# Mutating a minibinder against a putative tyrosyl/methionyl-tRNA synthetase

The surface covered by the binder comprises a long helix near the target's N-terminus, the loop preceding it, and a neighbouring patch of loops and short strands. The target is a putative tyrosyl/methionyl-tRNA synthetase from Metakinetoplastina, possibly just one domain of it.

Target sequence: MEGPFLSRSIQYVERWLAEIVATKGTRAAATGSSEKAVAQKRGKATATAAAETGATSMSKCRFVVGRVNSVRPHPESQKLYIEEIDLGEEGGKCRTILSGLQEYVKQEDFLNRLVLVIANLEPRKIGGIPSEGMVLCASCNDEGSRSVVLLDVPEGTPVGERILFEGHEGPYEPVLKKKLAKHFEEVAAELRTNDKGEVVWRDMPFRTSCGIITASIPNGSVS

Starting binder, 87 residues: GEEELKLLDKLESIVDEEIDNIPSRFYPVVFMPEDDEELFEALLNVLFYFDVLFPDGGGNIPEEIRKRAKRKFKEAVEKLKKKIRSR

Modelled complex:
């Protein structure tokens, strides 16, 4: 019997299909009412630190600041960009990363920009192109319309700077594969922007040496 | 499971019928990693190629892209079905 983790992905696809069907059937009576965000009620941050080693799900994630060196539309997708991102890695090597941002972010506003990247996910081929990380964005649904924005990394922040949280400063995993992938899943479920637009995890801001990472969407999801 | 297989069959049916009037509004959400990375990658590719085949606004896509994307979509669906059945 399949486990419940696949069910979450299939529930998303079912919801997506239901939206397609409803659009086809409701041409004349679009109301703009989306389903209520099934806001998984995110518990308030519980301050139980893993005091013994500093090794926590957050510490196992490698969040780093990068700079977008090139951006191009995916040749087959109307939604994906293909970007080359400098994470300050040895030999000047850039990462190829795919992001679903064509509908939300102009190419010129993405190019040369500082971004926040989760850099130790297992690489995945998406549409035949390997993606070597994920650019984090803030998003919200407002009256049935989705908004997505890149995060605002303070200017001057060094490329390659790792984001660290007090009490969660243990070494990151080389790659979050297999059972280790749950660490990013657990962290990501608690990423959001607060009412000031600061990017937070458990109400703790993502802080760089040059200031707090923010977004133009307050009270949104970060993923 | 049987529910996931039925969903995949439904997606295949939509692609095979090439229904002209389905307005396609994709708001791709970055899926959280699953325990089974191969299964997750297969699902991402099913969604990716479905999105290629059904662009927002229902516009036409170049025939060569359509043929390739349809083939790749079916390959991704079969990979996903195989992984589901083997669990």
């Amino acid at each position: 019997m399949e486990g419940p983790f696949l069910s979450r992905s299939i529930q998303y696809v079912e919801r997506w299909l239901a939206e397609i069907v409803a659009t086809k059937g409701t041409r004349a009576a679009a109301t703009g009412s989306s389903e209520k965000a099934v806001a998984q009620k995110r518990g308030k941050a519980t301050a139980t630190a893993a005091a013994e080693t500093g090794a926590t799900s957050m510490s196992k994630c490698r969040f780093v600041v990068g700079r977008v060196n090139s951006v191009r539309p995916h040749p087959e997708s109307q939604k994906l960009y293909i970007e080359e991102i400098d994470l300050g890695e040895e030999g000047g090597k850039c990462r190829t990363i795919l992001s679903g941002l064509q509908e939300y972010v102009k190419q010129e506003d993405f190019l040369n920009r500082l971004v926040l990247v989760i850099a130790n996910l297992e690489p995945r081929k998406i549409g035949g192109i390997p993606s070597e990380g994920m650019v984090l964005c803030a998003s919200c649904n407002d009256e049935g319309s989705r908004s997505v924005v890149l995060l605002d990394v303070p200017e001057g922040t060094p490329v390659g700077e790792r984001i660290l949280f007090e009490g969660h400063e243990g070494p990151y995993e080389p790659v979050l594969k297999k059972k280790l992938a749950k660490h990013f899943e657990e962290v990501a479920a608690e990423l959001r922007t607060n009412d000031k637009g600061e990017v937070v995890w458990r109400d703790m801001p993502f802080r760089t040496s040059c200031g707090i990472i923010t977004a133009s969407i307050p009270n949104g999801s970060v993923s | 499971g049987e529910e996931e297989l039925k969903l995949l069959d439904k997606l295949e049916s939509i692609v095979d019928e090439e229904i002209d009037n389905i307005p396609s509004r994709f708001y791709p959400v970055v899926f959280m990693p699953e325990d089974d990375e191969e299964l997750f990658e297969a699902l991402l590719n099913v969604l990716f190629y479905f999105d290629v085949l059904f662009p927002d606004g229902g516009g036409n896509i170049p025939e060569e892209i359509r043929k390739r994307a349809k083939r790749k979509f079916k390959e991704a669906v079969e990979k996903l079905k195989k992984k589901i059945r083997s669990r």

Every structure here is computed, and every binding outcome is inferred from those structures rather than measured. Each design is compared with the parent, the best design so far. Mutations always refer to the binder, and each contact names the binder's residue first and the target's second.

## 1. R25G/M32G/L39M/Y49K

These mutations fall in helix 2, the following loop and helix 3. The starting binder has no dependable pose, so the old residues have no known partners. The predicted verdict is destabilizing for binding. The variant also fails to settle, leaving no contacts to explain the loss.

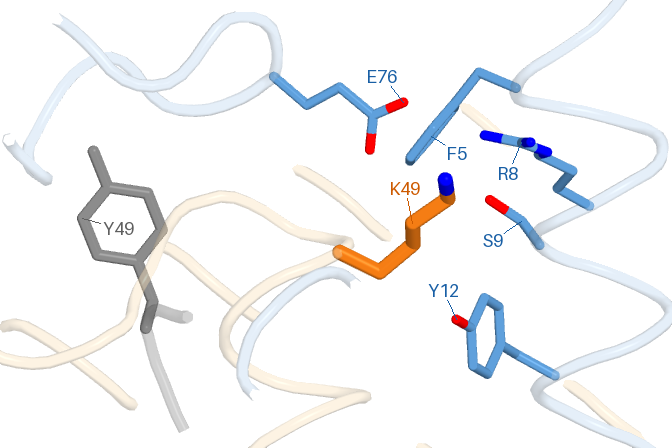
Y49K near target Arg8, Ser9 and Tyr12, with the parent overlaid on the new pose, the old side chain gray, the new one orange and target residues blue. Here and below, any dashes link polar atoms that lie close in one sampled model; the discussion ignores those that don't recur across predictions.

## 2. L44K

Leu44 lies in helix 3, with no assignable contacts. Predicted binding is on a par with the parent's, and the mutation is not kept. Lys44 hydrogen-bonds to the backbone of target Lys125 but sits near the like-charged Arg124, so the two effects may cancel.

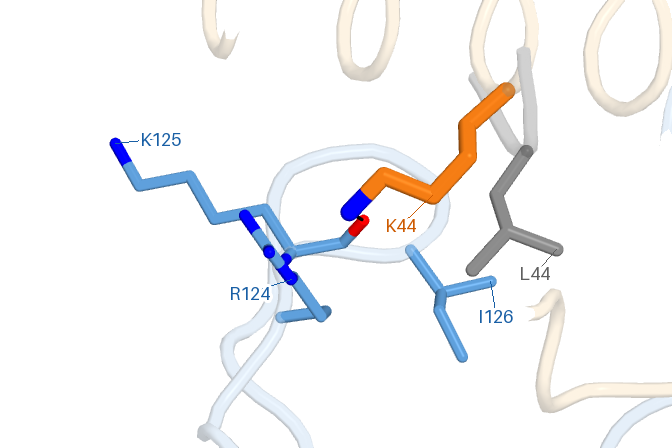
L44K beside target Arg124, Lys125 and Ile126.

## 3. P28Y

Pro28 sits in helix 2 of the still unplaced binder. With tyrosine here, predicted binding goes up, and this design becomes the parent. The binder now adopts a defined pose, although Tyr28 makes no consistent target contact. The benefit may be internal, since proline lacks the amide hydrogen used in helical hydrogen bonding.

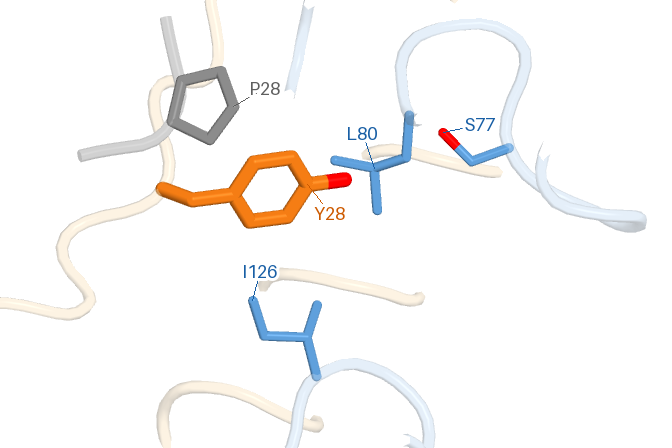
P28Y with target Ser77, Leu80 and Ile126, the parent overlaid on the new pose.

## 4. I22M/E34D/L44Y/D51F

In the binder's loops, Ile22 touches target Ile20, while Glu34 touches Leu6 and hydrogen-bonds to Ser9 and the Arg8 and Ser9 backbone. In helix 3, Leu44 rests against Arg124 and Asp51 forms a salt bridge with Lys79. Predicted binding suffers greatly, and no reliable pose remains. Phenylalanine cannot keep the salt bridge and aspartate may be too short for Glu34's bonds, but neither effect is isolated.

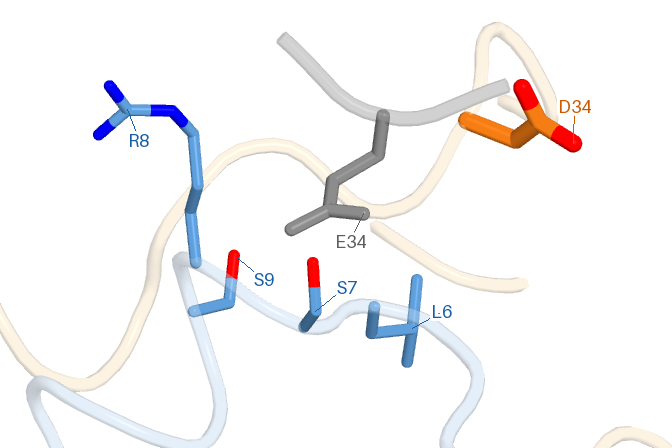
E34D near target Leu6, Arg8 and Ser9, the variant overlaid on the parent's pose.

## 5. E4R/I19V/E34M/F48K

Glu4 in helix 1 meets target Pro4, Phe5 and Ile10, and Ile19 grazes Lys24. Glu34 bonds to Arg8 and Ser9, and Phe48 nestles among His74, Leu80, Ile126 and Gly127. This binder is predicted to grip the target far less well, and its placement becomes uncertain. Putting a charge in Phe48's largely nonpolar pocket and removing both glutamates are plausible causes.

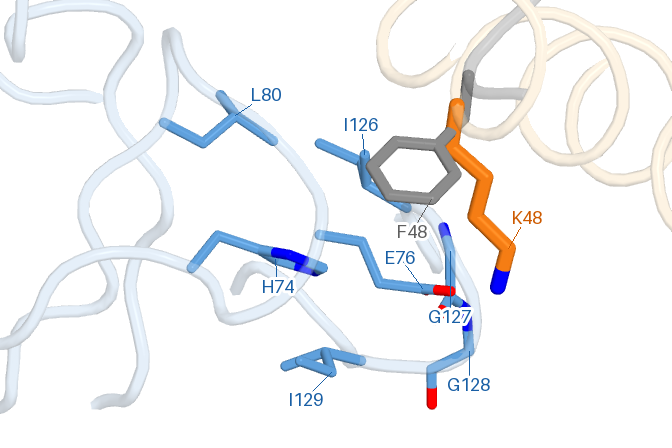
F48K among target His74, Leu80 and Ile126, the variant overlaid on the parent's pose.

## 6. E17Y/Y27M/I65R

Neither Glu17 in a loop nor Tyr27 in helix 2 contacts the target consistently, and Ile65 in helix 4 only brushes Pro75 and Glu76. The combination is predicted to be strongly stabilizing for binding and becomes the parent.

Tyr17 lies against target Lys24, Met27 reaches Ile126, and Arg65 hydrogen-bonds to the Pro75 backbone. An aromatic ring suits lysine's hydrocarbon stem, and flexible methionine can mould itself to isoleucine. Engaging three underused positions probably helps, though their shares are unknown and other contacts also change.

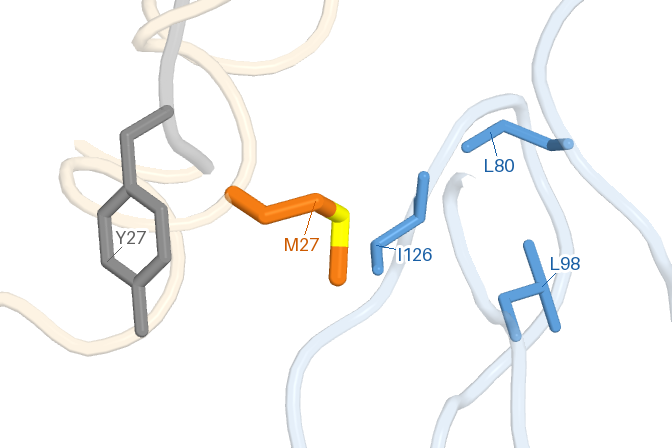
Y27M near target Leu80, Leu98 and Ile126, the parent overlaid on the new pose.

## 7. F26L/V30S/E41Q/D56E

In helix 2, Phe26 touches target Trp16 and Ile126, and Val30 touches Arg124 and Ile126. Glu41 forms a salt bridge with Lys125, while Asp56 pairs with Lys79 and bonds to Glu103 and Tyr104. The prediction is a gain over the parent, and all four mutations are carried forward.

Leu26 retains Trp16, and Ser30 retains Ile126 and a backbone hydrogen bond to Arg124. Gln41 trades the salt bridge for a bond to the Lys125 backbone, and the longer Glu56 keeps its polar links while also lying against Lys79. Nearby, Leu44 gains contact with Arg124 and Leu47 with Trp16, suggesting a better overall fit that cannot be credited to one mutation.

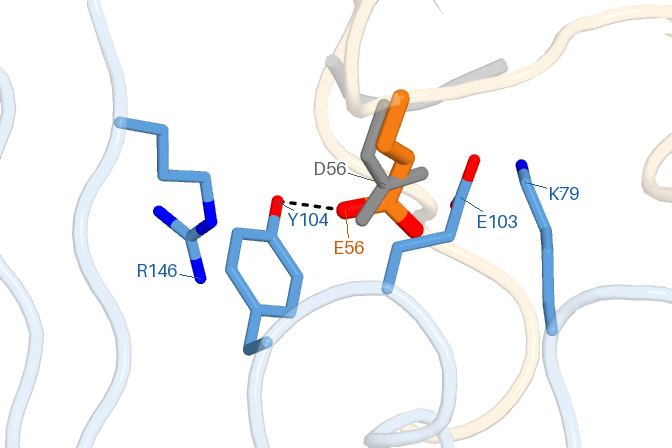
D56E with target Lys79, Glu103 and Tyr104.

## 8. E4I

Glu4 lies against target Pro4, Phe5, Leu6 and Ile10 and hydrogen-bonds to the Phe5 and Leu6 backbone. With isoleucine, predicted binding drops sharply. The pose shifts, bringing Ile4 to Ile10 and Glu14 and pulling Leu7 off Ile10 and Val13. Despite its nonpolar neighbours, the glutamate seems to position helix 1 by accepting backbone hydrogen bonds, which isoleucine's side chain cannot do.

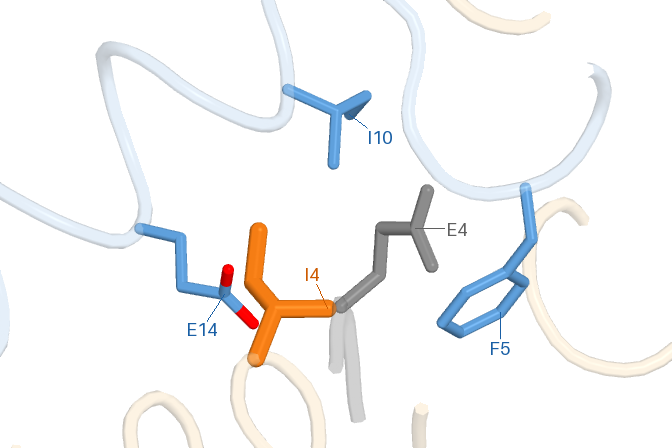
E4I near target Phe5, Ile10 and Glu14, the parent overlaid on the new pose.

## 9. L11F/I22R/F31Y/R68W

Leu11 in helix 1 contacts target Val13 and Leu17, and Ile22 contacts Glu19, Ile20 and Thr23. Phe31 in helix 2 rests on Leu121 and Met134, and Arg68 in helix 4 grazes Glu76. Modelled binding suffers badly.

In a shifted pose, Trp68 lies against Glu76, but Phe11 keeps only Leu17, Arg22 merely skims Arg146 and Ser223, and Tyr31 has no stable partner. Disturbing three hydrophobic contacts together probably outweighs the new one.

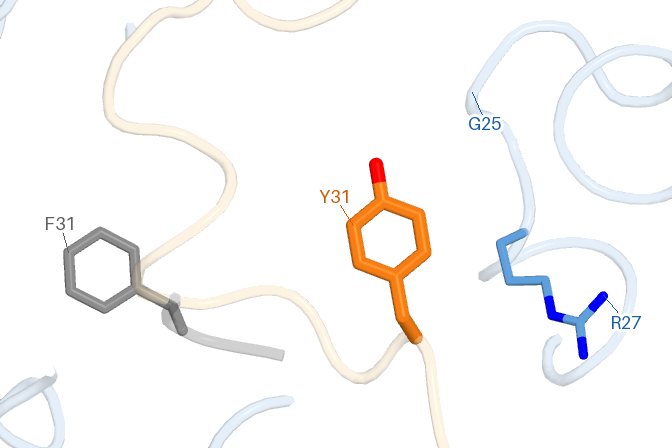
F31Y with target Gly25 and Arg27, the parent overlaid on the new pose.

## 10. E34I/F50Y/V52P/R68K

Glu34 bonds to target Arg8 and Ser9, and Arg68 is marginal at Glu76. In helix 3, Phe50 covers Trp16 and Ile20, while Val52 touches Ser77 and makes a backbone hydrogen bond to Gln78. The predicted grip is much weaker, with no trustworthy pose. Proline may distort the helix and isoleucine cannot replace Glu34's hydrogen bonds, so either could be responsible.

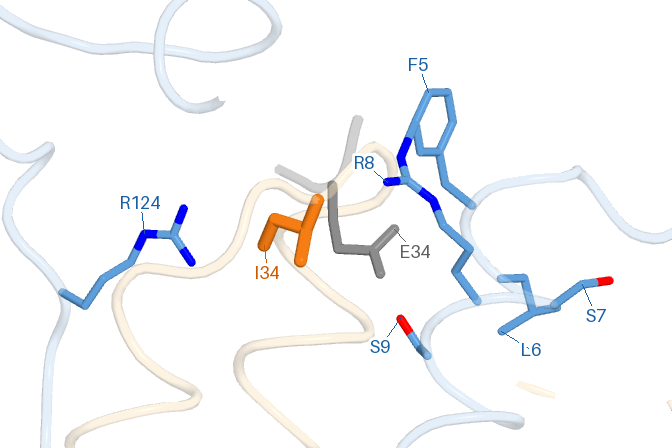
E34I near target Leu6, Arg8 and Ser9.

## 11. I19A/R25G/F50W/I61L

Ile19 touches target Thr23 and Lys24, and Arg25 lies against Arg15 and Trp16 while pairing with Glu19. Phe50 covers Trp16 and Ile20, and Ile61 brushes Gln78. The set is predicted to be destabilizing for binding.

Trp50 adds Leu17 and Leu61 sits closer to Gln78. However, Ala19 loses its partners, Gly25 only skims Tyr12 and Trp16, and Asp20 loses its salt bridge to Arg27. The two shortened side chains may cost more than the added packing repays.

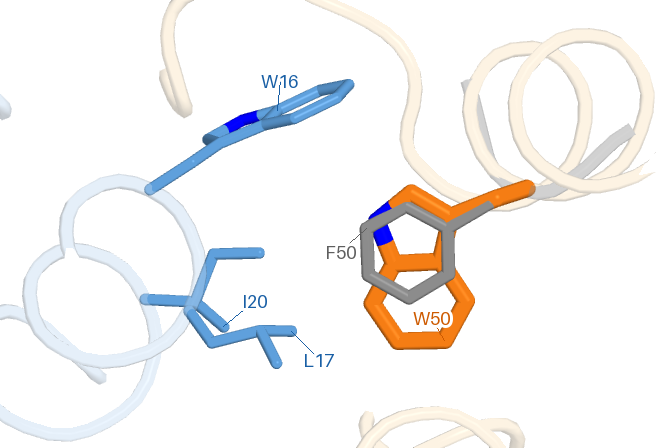
F50W against target Trp16, Leu17 and Ile20.

## 12. F31Q

Phe31 rests on target Leu121 and Met134. The prediction for glutamine is a large loss relative to the parent. Gln31 keeps Met134 but loses Leu121, and the Asp20 salt bridge to Arg27 disappears. This patch appears to prefer a wholly nonpolar side chain, consistent with tyrosine's loss of contact in design 9.

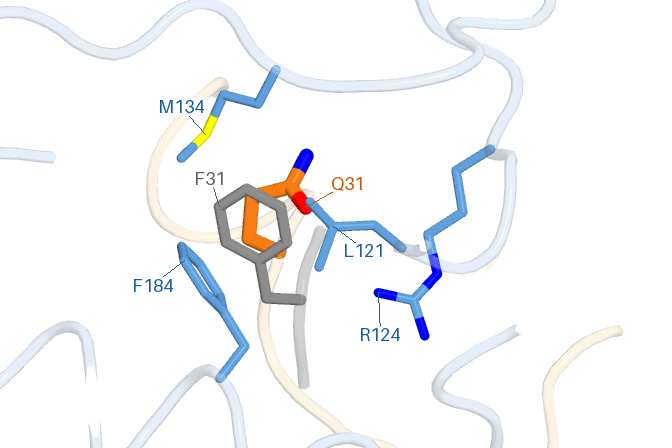
F31Q with target Leu121, Arg124 and Met134.

## 13. D36R

Asp36, in the loop just before helix 3, makes only glancing contact with target Leu6. With arginine, predicted binding falls steeply and the pose becomes unreliable. So slight a contact does not explain this. Aspartate often caps the start of a helix, and its negative charge may also suit the target's nearby lysines.

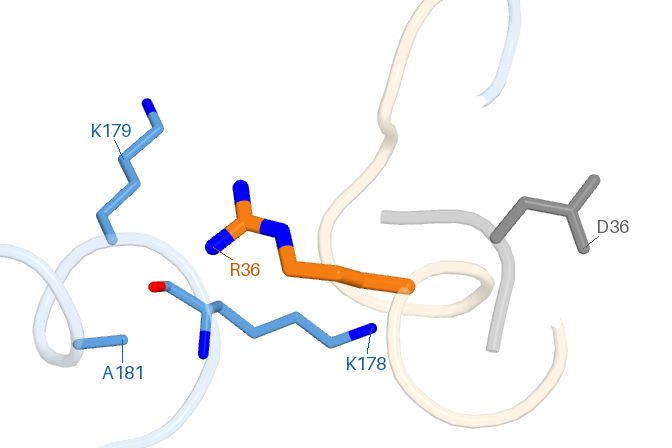
D36R near target Lys178, Lys179 and Ala181, the variant overlaid on the parent's pose.

## 14. L44P/L47A/F50N

Along helix 3, Leu44 contacts target Arg124, Leu47 contacts Val13 and Trp16, and Phe50 contacts Trp16 and Ile20. Predicted binding suffers severely.

The pose shifts, with Pro44 touching Arg124 and Ile126, Ala47 scarcely reaching Trp16, and Asn50 losing Ile20. The likely causes are a smaller hydrophobic face and a proline within the helix.

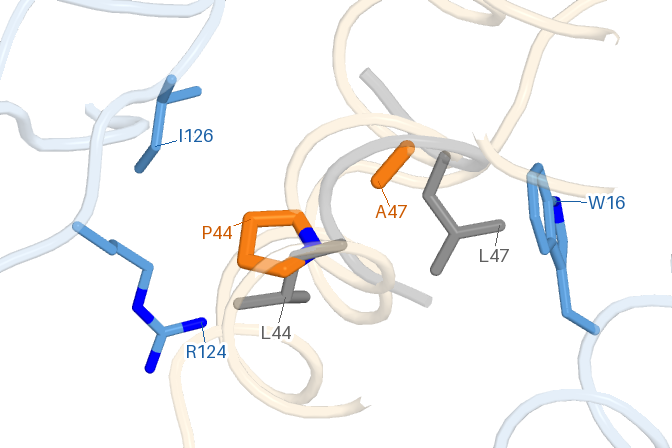
L44P/L47A with target Trp16, Arg124 and Ile126, the parent overlaid on the new pose.

## 15. E34I/D36I/Q41E/L44Y

Glu34 bonds to target Arg8 and Ser9, Asp36 brushes Leu6, Gln41 bonds to the Lys125 backbone, and Leu44 touches Arg124. This binder is expected to hold the target far less well, and it finds no dependable pose. Glu41 was compatible with a pose in earlier parents, so suspicion falls on the other three mutations, particularly the loss of the two acidic loop residues.

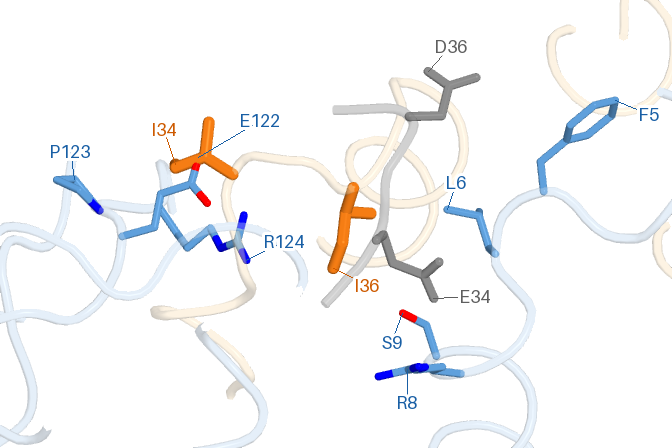
E34I/D36I near target Leu6, Arg8, Ser9 and Arg124, the variant overlaid on the parent's pose.

## 16. L47A

Leu47 spans target Val13 and Trp16. Alanine here is predicted to be strongly destabilizing for binding. Ala47 only grazes Trp16, and farther away Glu4 loses Pro4 and its bond to Phe5. Leucine's bulk probably helps seat the binder on the target helix, and its removal alone could account for much of the loss in design 14.

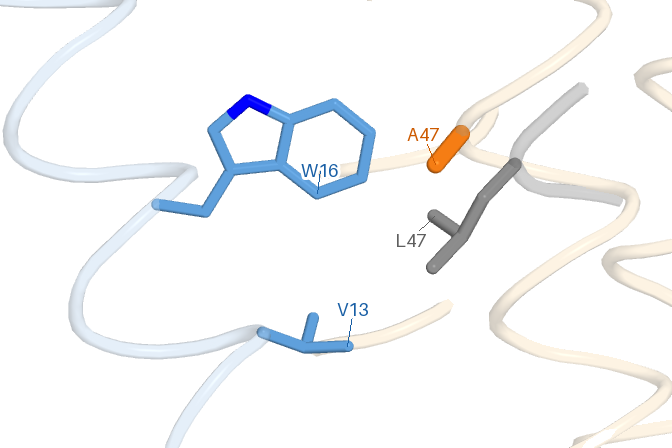
L47A beside target Val13 and Trp16.

## 17. E4I/R25E/D36S

Glu4 bonds to the backbone of target Phe5 and Leu6, Arg25 pairs with Glu19 near Arg15, and Asp36 skims Leu6. The computed result is a large loss relative to the parent, with no settled pose. E4I is already costly alone, and a glutamate at 25 may repel Glu19, but the contributions cannot be separated.

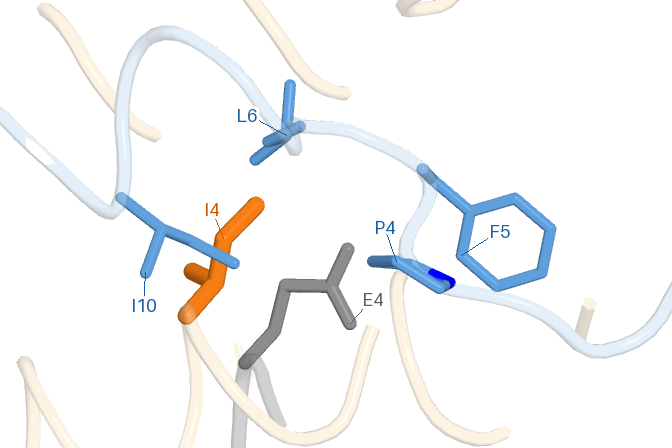
E4I near target Pro4, Phe5, Leu6 and Ile10, the variant overlaid on the parent's pose.

## 18. R65I

Arg65 hydrogen-bonds to the backbone of target Pro75 and lies against Glu76. With the original isoleucine restored, predicted binding stays about the same, and the parent is retained. Ile65 only brushes Gln78, while Arg68 moves against Glu76, perhaps compensating. Arg65 thus seems dispensable, which suggests that design 6 owes more to Tyr17, Met27 or both.

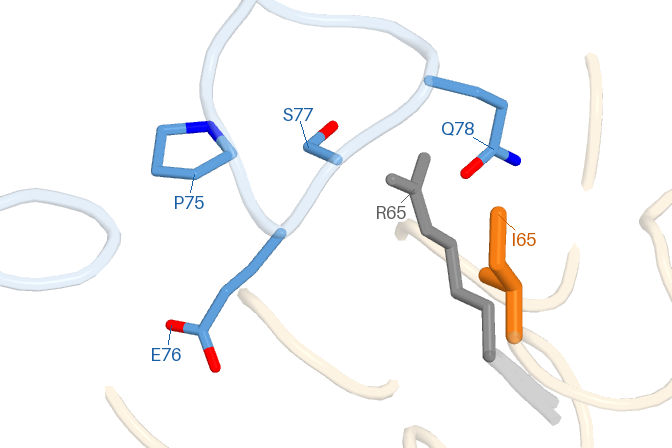
R65I near target Pro75, Glu76 and Gln78.

## What this target wants from a binder

The best binder is design 7, which carries E17Y/F26L/Y27M/P28Y/V30S/E41Q/D56E/I65R. It has a well-defined modelled interface and is predicted to bind far better than the start.

Final sequence: GEEELKLLDKLESIVDYEIDNIPSRLMYVSFMPEDDEELFQALLNVLFYFDVLFPEGGGNIPEERRKRAKRKFKEAVEKLKKKIRSR

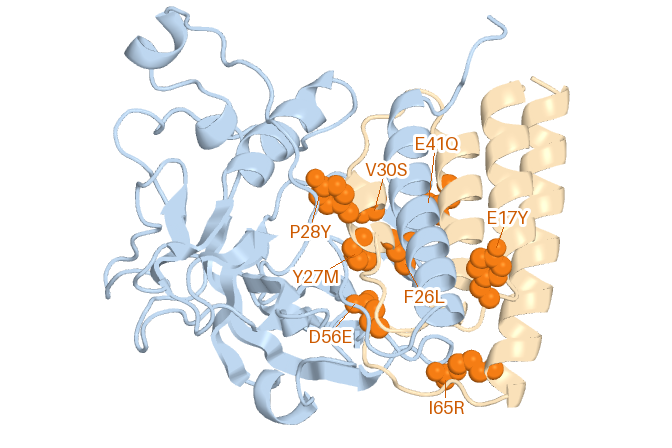
The final complex, with the target pale blue, the binder pale orange and side chains that differ from the start as orange spheres.

The predictions favor substantial hydrophobic side chains at the centre of the interface. Single mutations support Leu47 against target Val13 and Trp16, and Phe31 against Leu121 and Met134. Leu11, Ile22 and Phe50 also line the target helix, while Phe48 and Met27 meet Ile126, though these were changed only in groups. Position 28 does better with tyrosine, which ends up against Tyr12, than with proline.

Around this core, the predictions favor well-placed acidic residues. Glu4 bonds to the target's N-terminal backbone, and Asp36 is preferred to arginine despite little direct contact. Glu34 bonds to Arg8 and Ser9, and every design replacing it loses its pose, although always alongside other mutations. Asp51 and Glu56 complement Lys79, whereas position 65 accepts either arginine or isoleucine.

The models argue against shrinking the hydrophobic anchors or making them polar, replacing backbone-bonding glutamates with nonpolar residues, placing a positive charge at 36 and, less certainly, introducing proline into helix 3.